The target is tRNA pseudouridine synthase A from Gammaproteobacteria: MRWAACIEYDGSAYSGWQSQPHAPSVQDSLEAALSKVADEPIRTVCSGRTDSGVHAQGQIVHFDTGAERRDRSWLLGSNRWLADDIAPQWFVPVPETFHARFNAIARDYRYWIIDRDAPSALWRNRVWHAHKRLDDYAMQAAAQTLVGRHDFSAFRAAGCQAKSPVRQVHHVTVTRLGDWVRIDVRANAFLHHMVRNIAGTLAVVGRGEAAPAWVGELLDGRDRRRAGMTAPAAGLSLRRVHYPEDIQLPEPPLDDAGW

The starting design is an 83-residue minibinder: MSAFESILSGLSNSELEALYAALMKIYKMLLKMLKELMGDDDDDDDGDGIVDGLTAEEVKELFNLIYKMMKVYRQYKAARDAQ

The predicted pose of the binder on its target:
């Protein structure tokens, strides 16, 4: 039987989603907990890997098991075995033809910046503290040049293994909430470091160090070295994964407080 | 009713079983093509590669179409078997 699950995690203590020989991973912790509930080895497939220190509100996985369990047994059982920084939010049975990665059509990421003089002690692992007040109107204007189908070579990591740097960005928004600046991005898929590189580059504009038109010039020039520095992982969360309407999964429990 | 649902209503039990087997073969073929085009468990690949004249984007569209067709098939078969 195949199951889909929605996984919330604070990535701060983990060297990313992906299992590795010598570092803690979200995948290893989740699979260990699921294996305890199933009383058999469980392997998961995620919708998209997240880097070291990156968070998720709504990562989607699938797994196969011969164990007969109710959704509530998966939910309560897995949370019992997991540390409090990884929390499955729901489980649903899905057809064997469901694939968490290949059926996905878009992902939503959110990036948080705080730009007051003092850092945030309470949110230190969930936000990037920028040391200058950012011009969110200029950042929003710059962000609009990223919308559409483009070559995003200027915004990918040097070690990125993707065969193509072309992505479809559906929207980007920059929102001011007091001392907080929030960047929301939806795309069909993302290149390695892509959202963090976008956030770092938009912050250059936000500091007044480049005009909004500069972001379009970076996009056209396709040279990562000319763009802003990669923003810290702490500000980034995978918020939601989108599937076609025919695949009816429960919504992730998104934070009504604006997270 | 969709055109696919109309086709299903005209099939014998043996024709329905043959159709399911064919849909599963197509699903497995598309899955193999996606792994080749995009890499297994890698989310940063939306390649410009081509397999059998199809792009990764085209194969994903077919993969989602097959999911939809198999969902309709299962719903139809369950309703027919309940009669």
């Amino acid at each position: 039987m195949r199951w889909a699950a929605c996984i919330e995690y604070d990535g701060s203590a983990y060297s990313g989603w992906q299992s590795q020989p010598h570092a803690p991973s979200v995948q290893d912790s989740l699979e260990a907990a699921l294996s305890k509930v199933a009383d058999e080895p469980i392997r998961t497939v995620c919708s998209g890997r997240t880097d070291s220190g990156v968070h998720a509100q709504g990562q989607i996985v699938h797994f196969d098991t011969g164990a007969e369990r109710r959704d509530r047994s998966w939910l309560l059982g897995s949370n019992r075995w997991l540390a409090d920084d990884i929390a499955p939010q729901w489980f649903v049975p899905v057809p064997e033809t469901f694939h968490a990665r290949f059926n996905a059509i878009a992902r939503d990421y959110r990036y948080w910046i705080i730009d007051r003089d003092a850092p945030s002690a309470l949110w230190r692992n969930r936000v990037w503290h920028a040391h200058k007040r950012l011009d969110d109107y200029a950042m929003q204007a710059a962000a609009q040049t990223l919308v559409g189908r483009h070559d995003f070579s200027a915004f990918r990591a040097a070690g990125c293994q993707a065969k193509s740097p072309v992505r479809q960005v559906h929207h980007v928004t920059v929102t001011r909430l007091g001392d907080w600046v929030r960047i929301d991005v939806r795309a069909n898929a993302f290149l390695h470091h892509m959202v963090r590189n976008i956030a770092g580059t938009l912050a250059v504009v936000g500091r007044g160090e480049a005009a909004p038109a500069w972001v379009g010039e970076l996009l056209d020039g396709r040279d990562r070295r000319r763009a802003g520095m990669t923003a810290p992982a702490a500000g980034l969360s995978l918020r939601r994964v989108h599937y076609p309407e025919d695949i009816q999964l429960p919504e992730p429990p998104l934070d009504d407080a604006g997270w | 009713m969709s055109a696919f649902e109309s086709i299903l209503s005209g099939l014998s039990n043996s024709e329905l079983e043959a159709l399911y087997a064919a849909l599963m073969k197509i699903y497995k073929m598309l899955l193999k093509m996606l792994k080749e085009l995009m890499g297994d468990d890698d989310d940063d690949d939306d390649g410009d590669g081509i397999v059998d004249g199809l792009t990764a984007e085209e194969v994903k569209e077919l993969f989602n179409l097959i999911y939809k067709m198999m969902k309709v098939y299962r719903q139809y078969k369950a309703a027919r078997d309940a009669q």

The site consists mostly of target loops. Binder helices 2 and 3 lie against the target stretch from P95 to A104, and helix 3 also reaches target P244, D246 and I247. Between these helices, an aspartate-rich binder loop runs past the target's basic R49, R101, K163 and R167. All structures here are predicted, and every judgment of binding is computed from them rather than measured.

## Round 1: A22V, N64E and K68A

With the starting design as the baseline, A22V, N64E and K68A sharply lower predicted affinity. Originally, binder N64 hydrogen-bonds to target N103 and rests on P244, binder K68 lies against target D246, and binder A22 makes no consistent contact. The variant cannot be placed reliably, so its contacts are unknown. Adding an acid while removing a base near target D246 may create repulsion, but no substitution is tested alone.

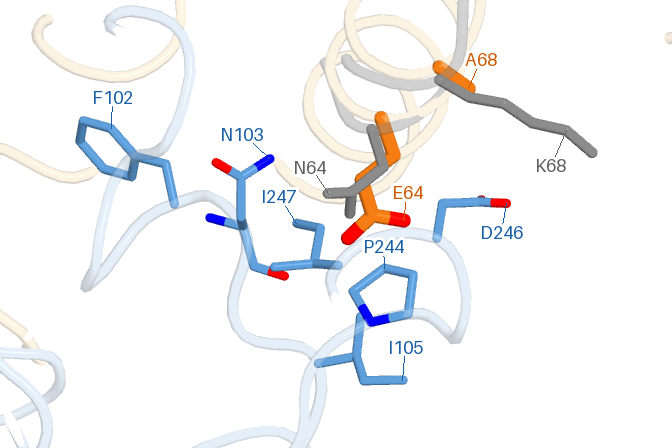
N64E and K68A, overlaid on the earlier pose near target N103, P244 and D246, with old side chains gray, new ones orange and target residues blue. Throughout, dashed lines are the polar contacts of just the one model drawn; a bond that most other predictions lack is treated as absent in the text.

## Round 2: Y27R and D45T

Carrying Y27R and D45T, the modelled complex appears about as stable as the running best, and neither is kept. In helix 2, R27 retains the contact with target T97 and adds a hydrogen bond to its backbone, but approaches the positive target R2. In the binder loop, T45 gives up a hydrogen bond to the target K163 backbone and leans on A162. Gains and losses plausibly cancel.

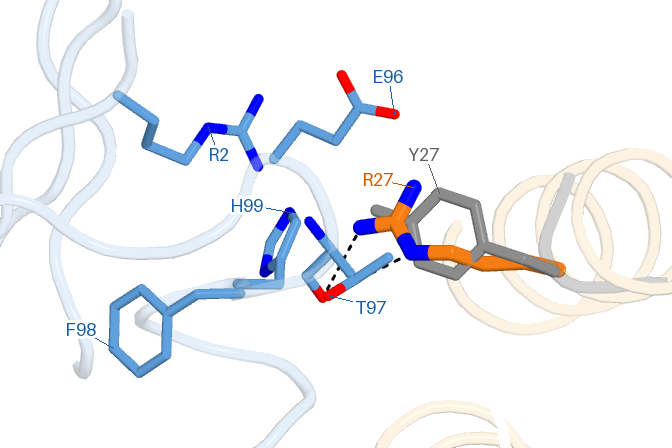
Y27R beside target R2 and T97.

## Round 3: E57Q

Carrying E57Q, the binder is predicted to bind like the running best, which stays in place. E57 in helix 3 forms a salt bridge with target R149, whereas glutamine only grazes target N188. The bridge seems dispensable, perhaps because pairing the charges hardly repays the cost of shedding their water.

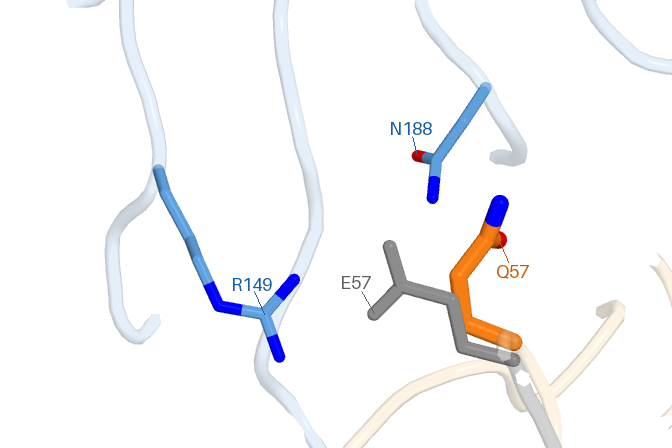
E57Q with target R149 and N188.

## Round 4: L34M and F63W

L34M and F63W together are predicted to strongly disfavor complex formation. In helix 2, methionine meets target F102 as leucine does. In helix 3, F63 nestles against target H99, F102 and N103, but tryptophan loses H99. The binder shifts, and its K60 loses a hydrogen bond to the target A104 backbone. The larger ring may fit poorly, although L34M could contribute.

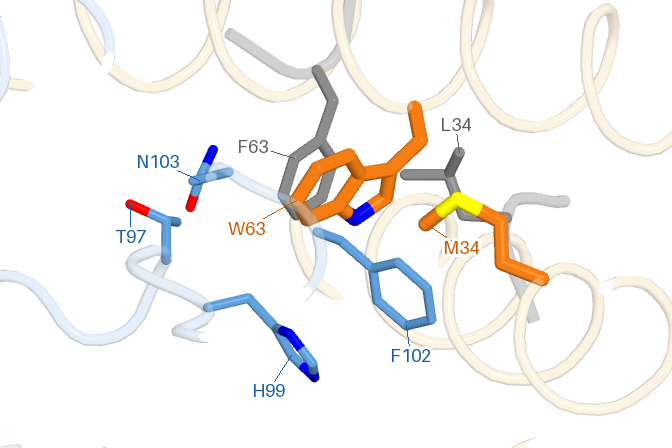
F63W and L34M near target H99, F102 and N103.

## Round 5: E57Q and F63L

Relative to the running best, E57Q and F63L lower predicted affinity. Binder Q57 again forfeits the bridge to target R149, while binder L63 retains target F102 but loses H99 and N103. Since E57Q alone makes little difference, F63L is the likely cause: a smaller, branched side chain may not cover the surface that a flat ring spans.

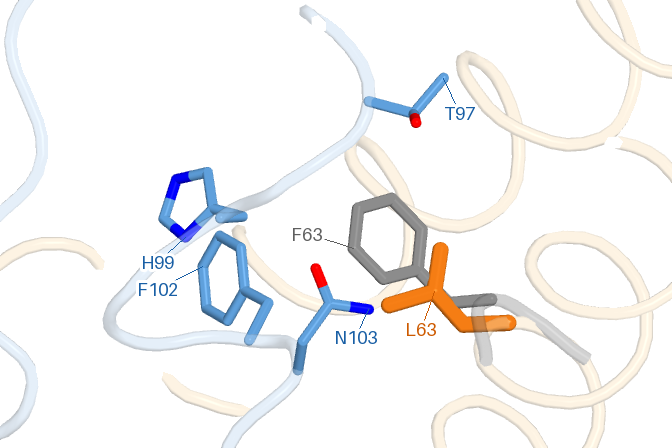
F63L beside target H99, F102 and N103.

## Round 6: F63Y

Carrying F63Y, the modelled complex appears far less stable than the running best. Tyrosine keeps the contacts with target H99, F102 and N103, while the backbones of binder E36 and L37 lose hydrogen bonds to target K163. The local contacts do not explain so large a penalty. Possibly the added hydroxyl lacks room or a polar partner.

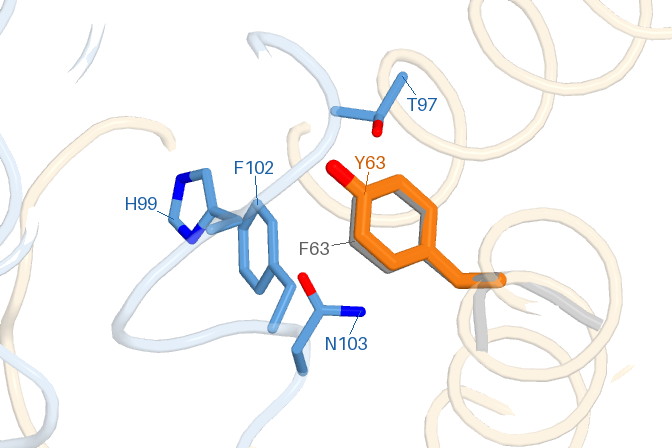
F63Y with target H99, F102 and N103.

## Round 7: Y67F and R74Q

With Y67F and R74Q in helix 3, the binder is expected to bind worse than the running best. F67 preserves the tyrosine's contacts with target P95, T97, F98 and I247, whereas Q74 loses the arginine's contact with target P95. The cost could lie in that contact, the lost charge or the missing hydroxyl, and this round cannot separate them.

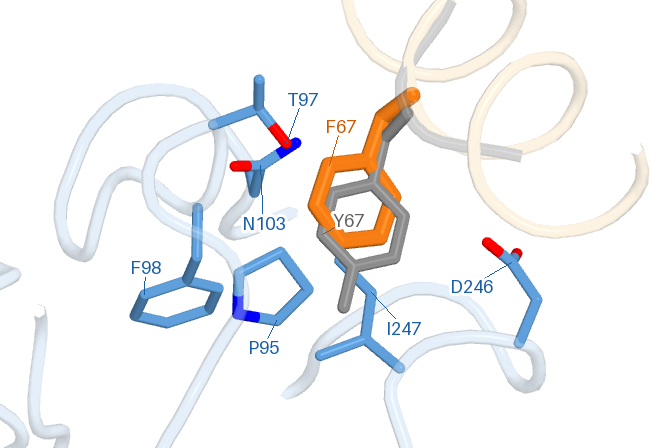
Y67F among target P95, T97, F98 and I247.

## Round 8: N64Y and M70D

N64Y and M70D are predicted to favor complex formation, and the variant becomes the running best. Binder Y64 gives up the asparagine's hydrogen bond to target N103, but lies across target P244, D246 and I247 and hydrogen-bonds to both the backbone and side chain of D246. Binder D70 keeps the methionine's contact with target T97 and adds a hydrogen bond. Both helix 3 positions now combine packing with polar bonding, and either could account for the gain.

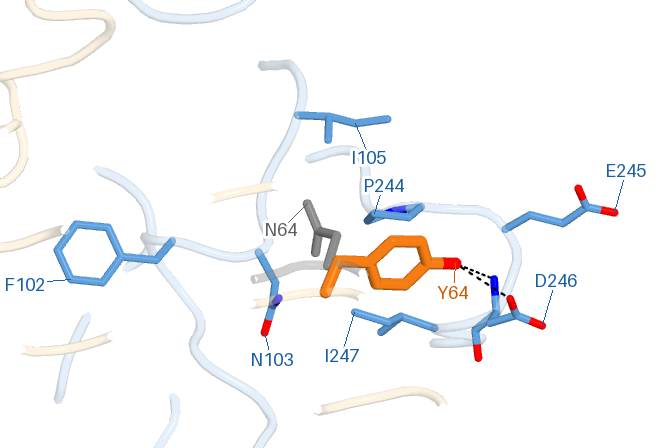
N64Y near target N103, P244, D246 and I247.

## Round 9: Y27H

Against the new running best, Y27H raises predicted affinity and is carried forward. Histidine rests on target T97 just as tyrosine does, and elsewhere binder D46 loses a salt bridge with target R149. The smaller ring may suit this polar spot, but the contacts do not explain the improvement.

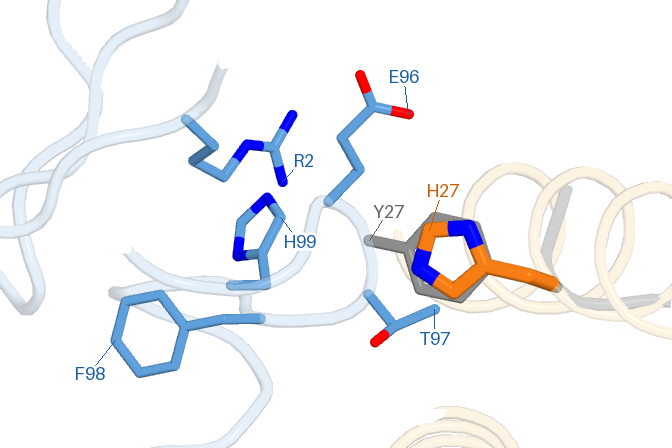
Y27H beside target R2, T97 and H99.

## Round 10: L34F, D43S and F63Y

Carrying L34F, D43S and F63Y, the modelled complex appears far less stable than the running best. Binder positions 34 and 63 keep their partners around target F102. In the binder loop, S43 trades a salt bridge with target R49 for a hydrogen bond from its backbone to target R101. Given round 6, F63Y may suffice to explain the drop, leaving the other substitutions' effects unknown.

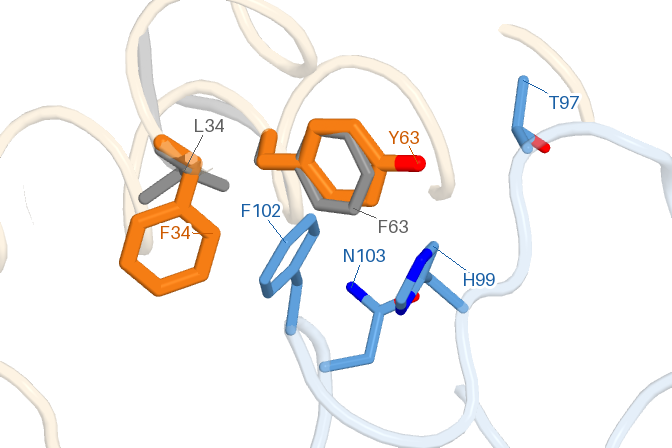
F63Y and L34F with target H99, F102 and N103.

## Round 11: M38F, D44G and D45G

Carrying M38F, D44G and D45G, the binder is predicted to bind better than the running best, and all three are kept. At the end of helix 2, F38 still meets target F102, though the hydrogen bond from its backbone to target R101 disappears. The binder backbone at G44 still bonds to target R167, while G45 loses the aspartate's hold on target A162 and K163 and merely brushes V166, R167, N188 and A189.

Meanwhile, binder D42 gains a salt bridge with target R167, and binder D46 settles against target R149. Glycine may let the loop bend to place its remaining acids better, though the new aromatic ring could also be responsible.

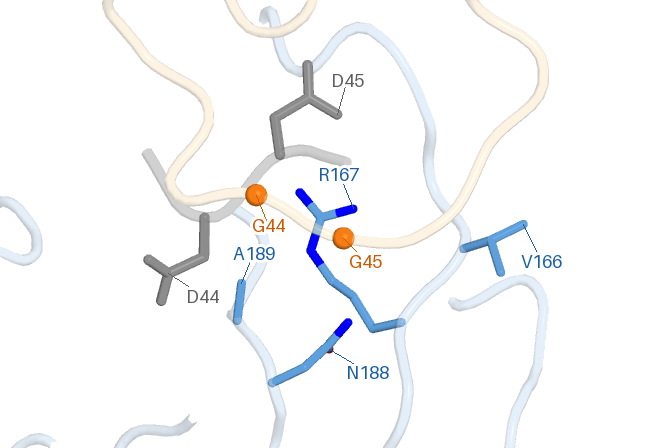
D44G and D45G near target V166, R167 and N188, with the old binder overlaid on the new pose.

## Round 12: D46Q

D46Q likely leaves modelled complex formation unaffected and is not kept. In the binder loop, D46 forms a salt bridge with target R149, and its backbone hydrogen-bonds to target S164 and V166. Glutamine makes only glancing contacts. That such losses cost so little is unexplained, though a flexible loop may have several comparable arrangements.

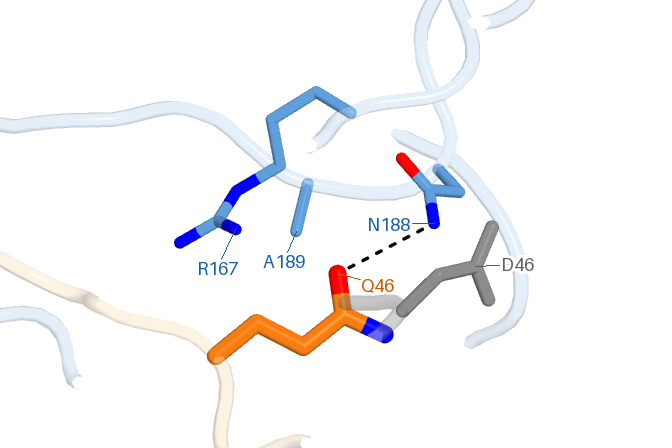
D46Q near target R167, N188 and A189, with the old binder overlaid on the new pose.

## Round 13: L8F and L37N

With the running best as the baseline, L8F and L37N lower predicted affinity. Binder position 8, in helix 1, has no lasting target contact in either form, and position 37, in helix 2, only skims target K163 before and after. The contacts offer no clear cause. Asparagine suits helices less well than leucine, so the binder's own fold may suffer.

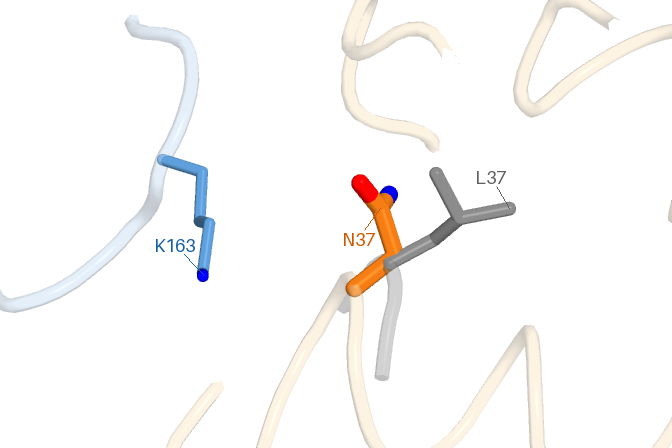
L37N beside target K163.

## Round 14: Y20H, K35E and I66V

Carrying Y20H, K35E and I66V, the binder is expected to bind like the running best, and none is adopted. Before and after, binder position 20 has no stable target contact, 35 lies on target F102, and 66 grazes target T97. The tolerated charge reversal suggests that position 35 packs through its methylene groups, which glutamate also supplies.

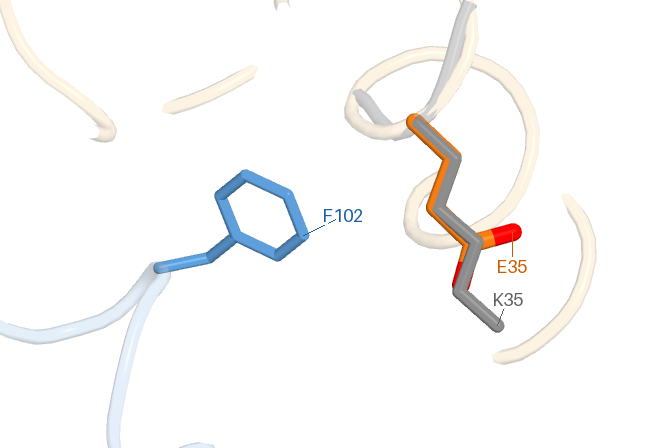
K35E beside target F102.

## Round 15: N13D and S14E

N13D and S14E are predicted to leave complex formation essentially unaffected, so the running best stands. Neither helix 2 position engages the target before or after, which probably explains why the added charge matters little.

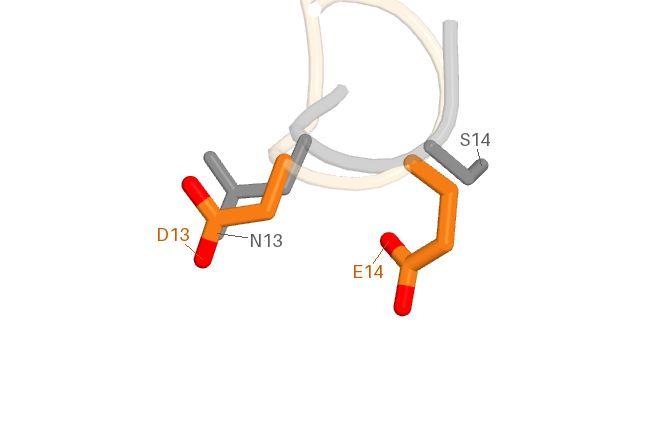
N13D and S14E, with no target residue near enough to draw.

## What the target asks of a binder

The overall best design emerges from round 11. It carries Y27H, M38F, D44G, D45G, N64Y and M70D, has a confidently modelled interface, and is predicted to bind far better than the start.

Its sequence is: MSAFESILSGLSNSELEALYAALMKIHKMLLKMLKELFGDDDDGGDGDGIVDGLTAEEVKELFYLIYKMDKVYRQYKAARDAQ

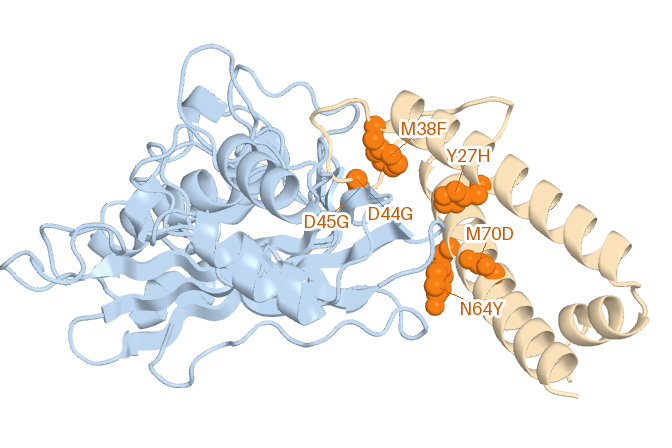
The final complex, with the target pale blue, the binder pale orange and side chains that differ from the start as orange spheres.

The predictions favor a nonpolar cluster around target F102, supplied by binder L31, L34, F38 and F63. Position 63 shows the clearest preference, for phenylalanine. Near target T97, histidine is favored over tyrosine at binder position 27. Binder Y64 and D70, favored as a pair, pack and hydrogen-bond at target D246 and T97 respectively, while binder Y67 spans both patches. Facing the target's basic residues, the favored binder loop remains acidic but includes glycines at 44 and 45, tested only alongside F38. Individual salt bridges from binder E57 and D46 appear expendable.

The predictions argue against tyrosine at binder position 63, and probably against leucine and tryptophan there too. They also disfavor, as combinations, A22V with N64E and K68A, Y67F with R74Q, and L8F with L37N.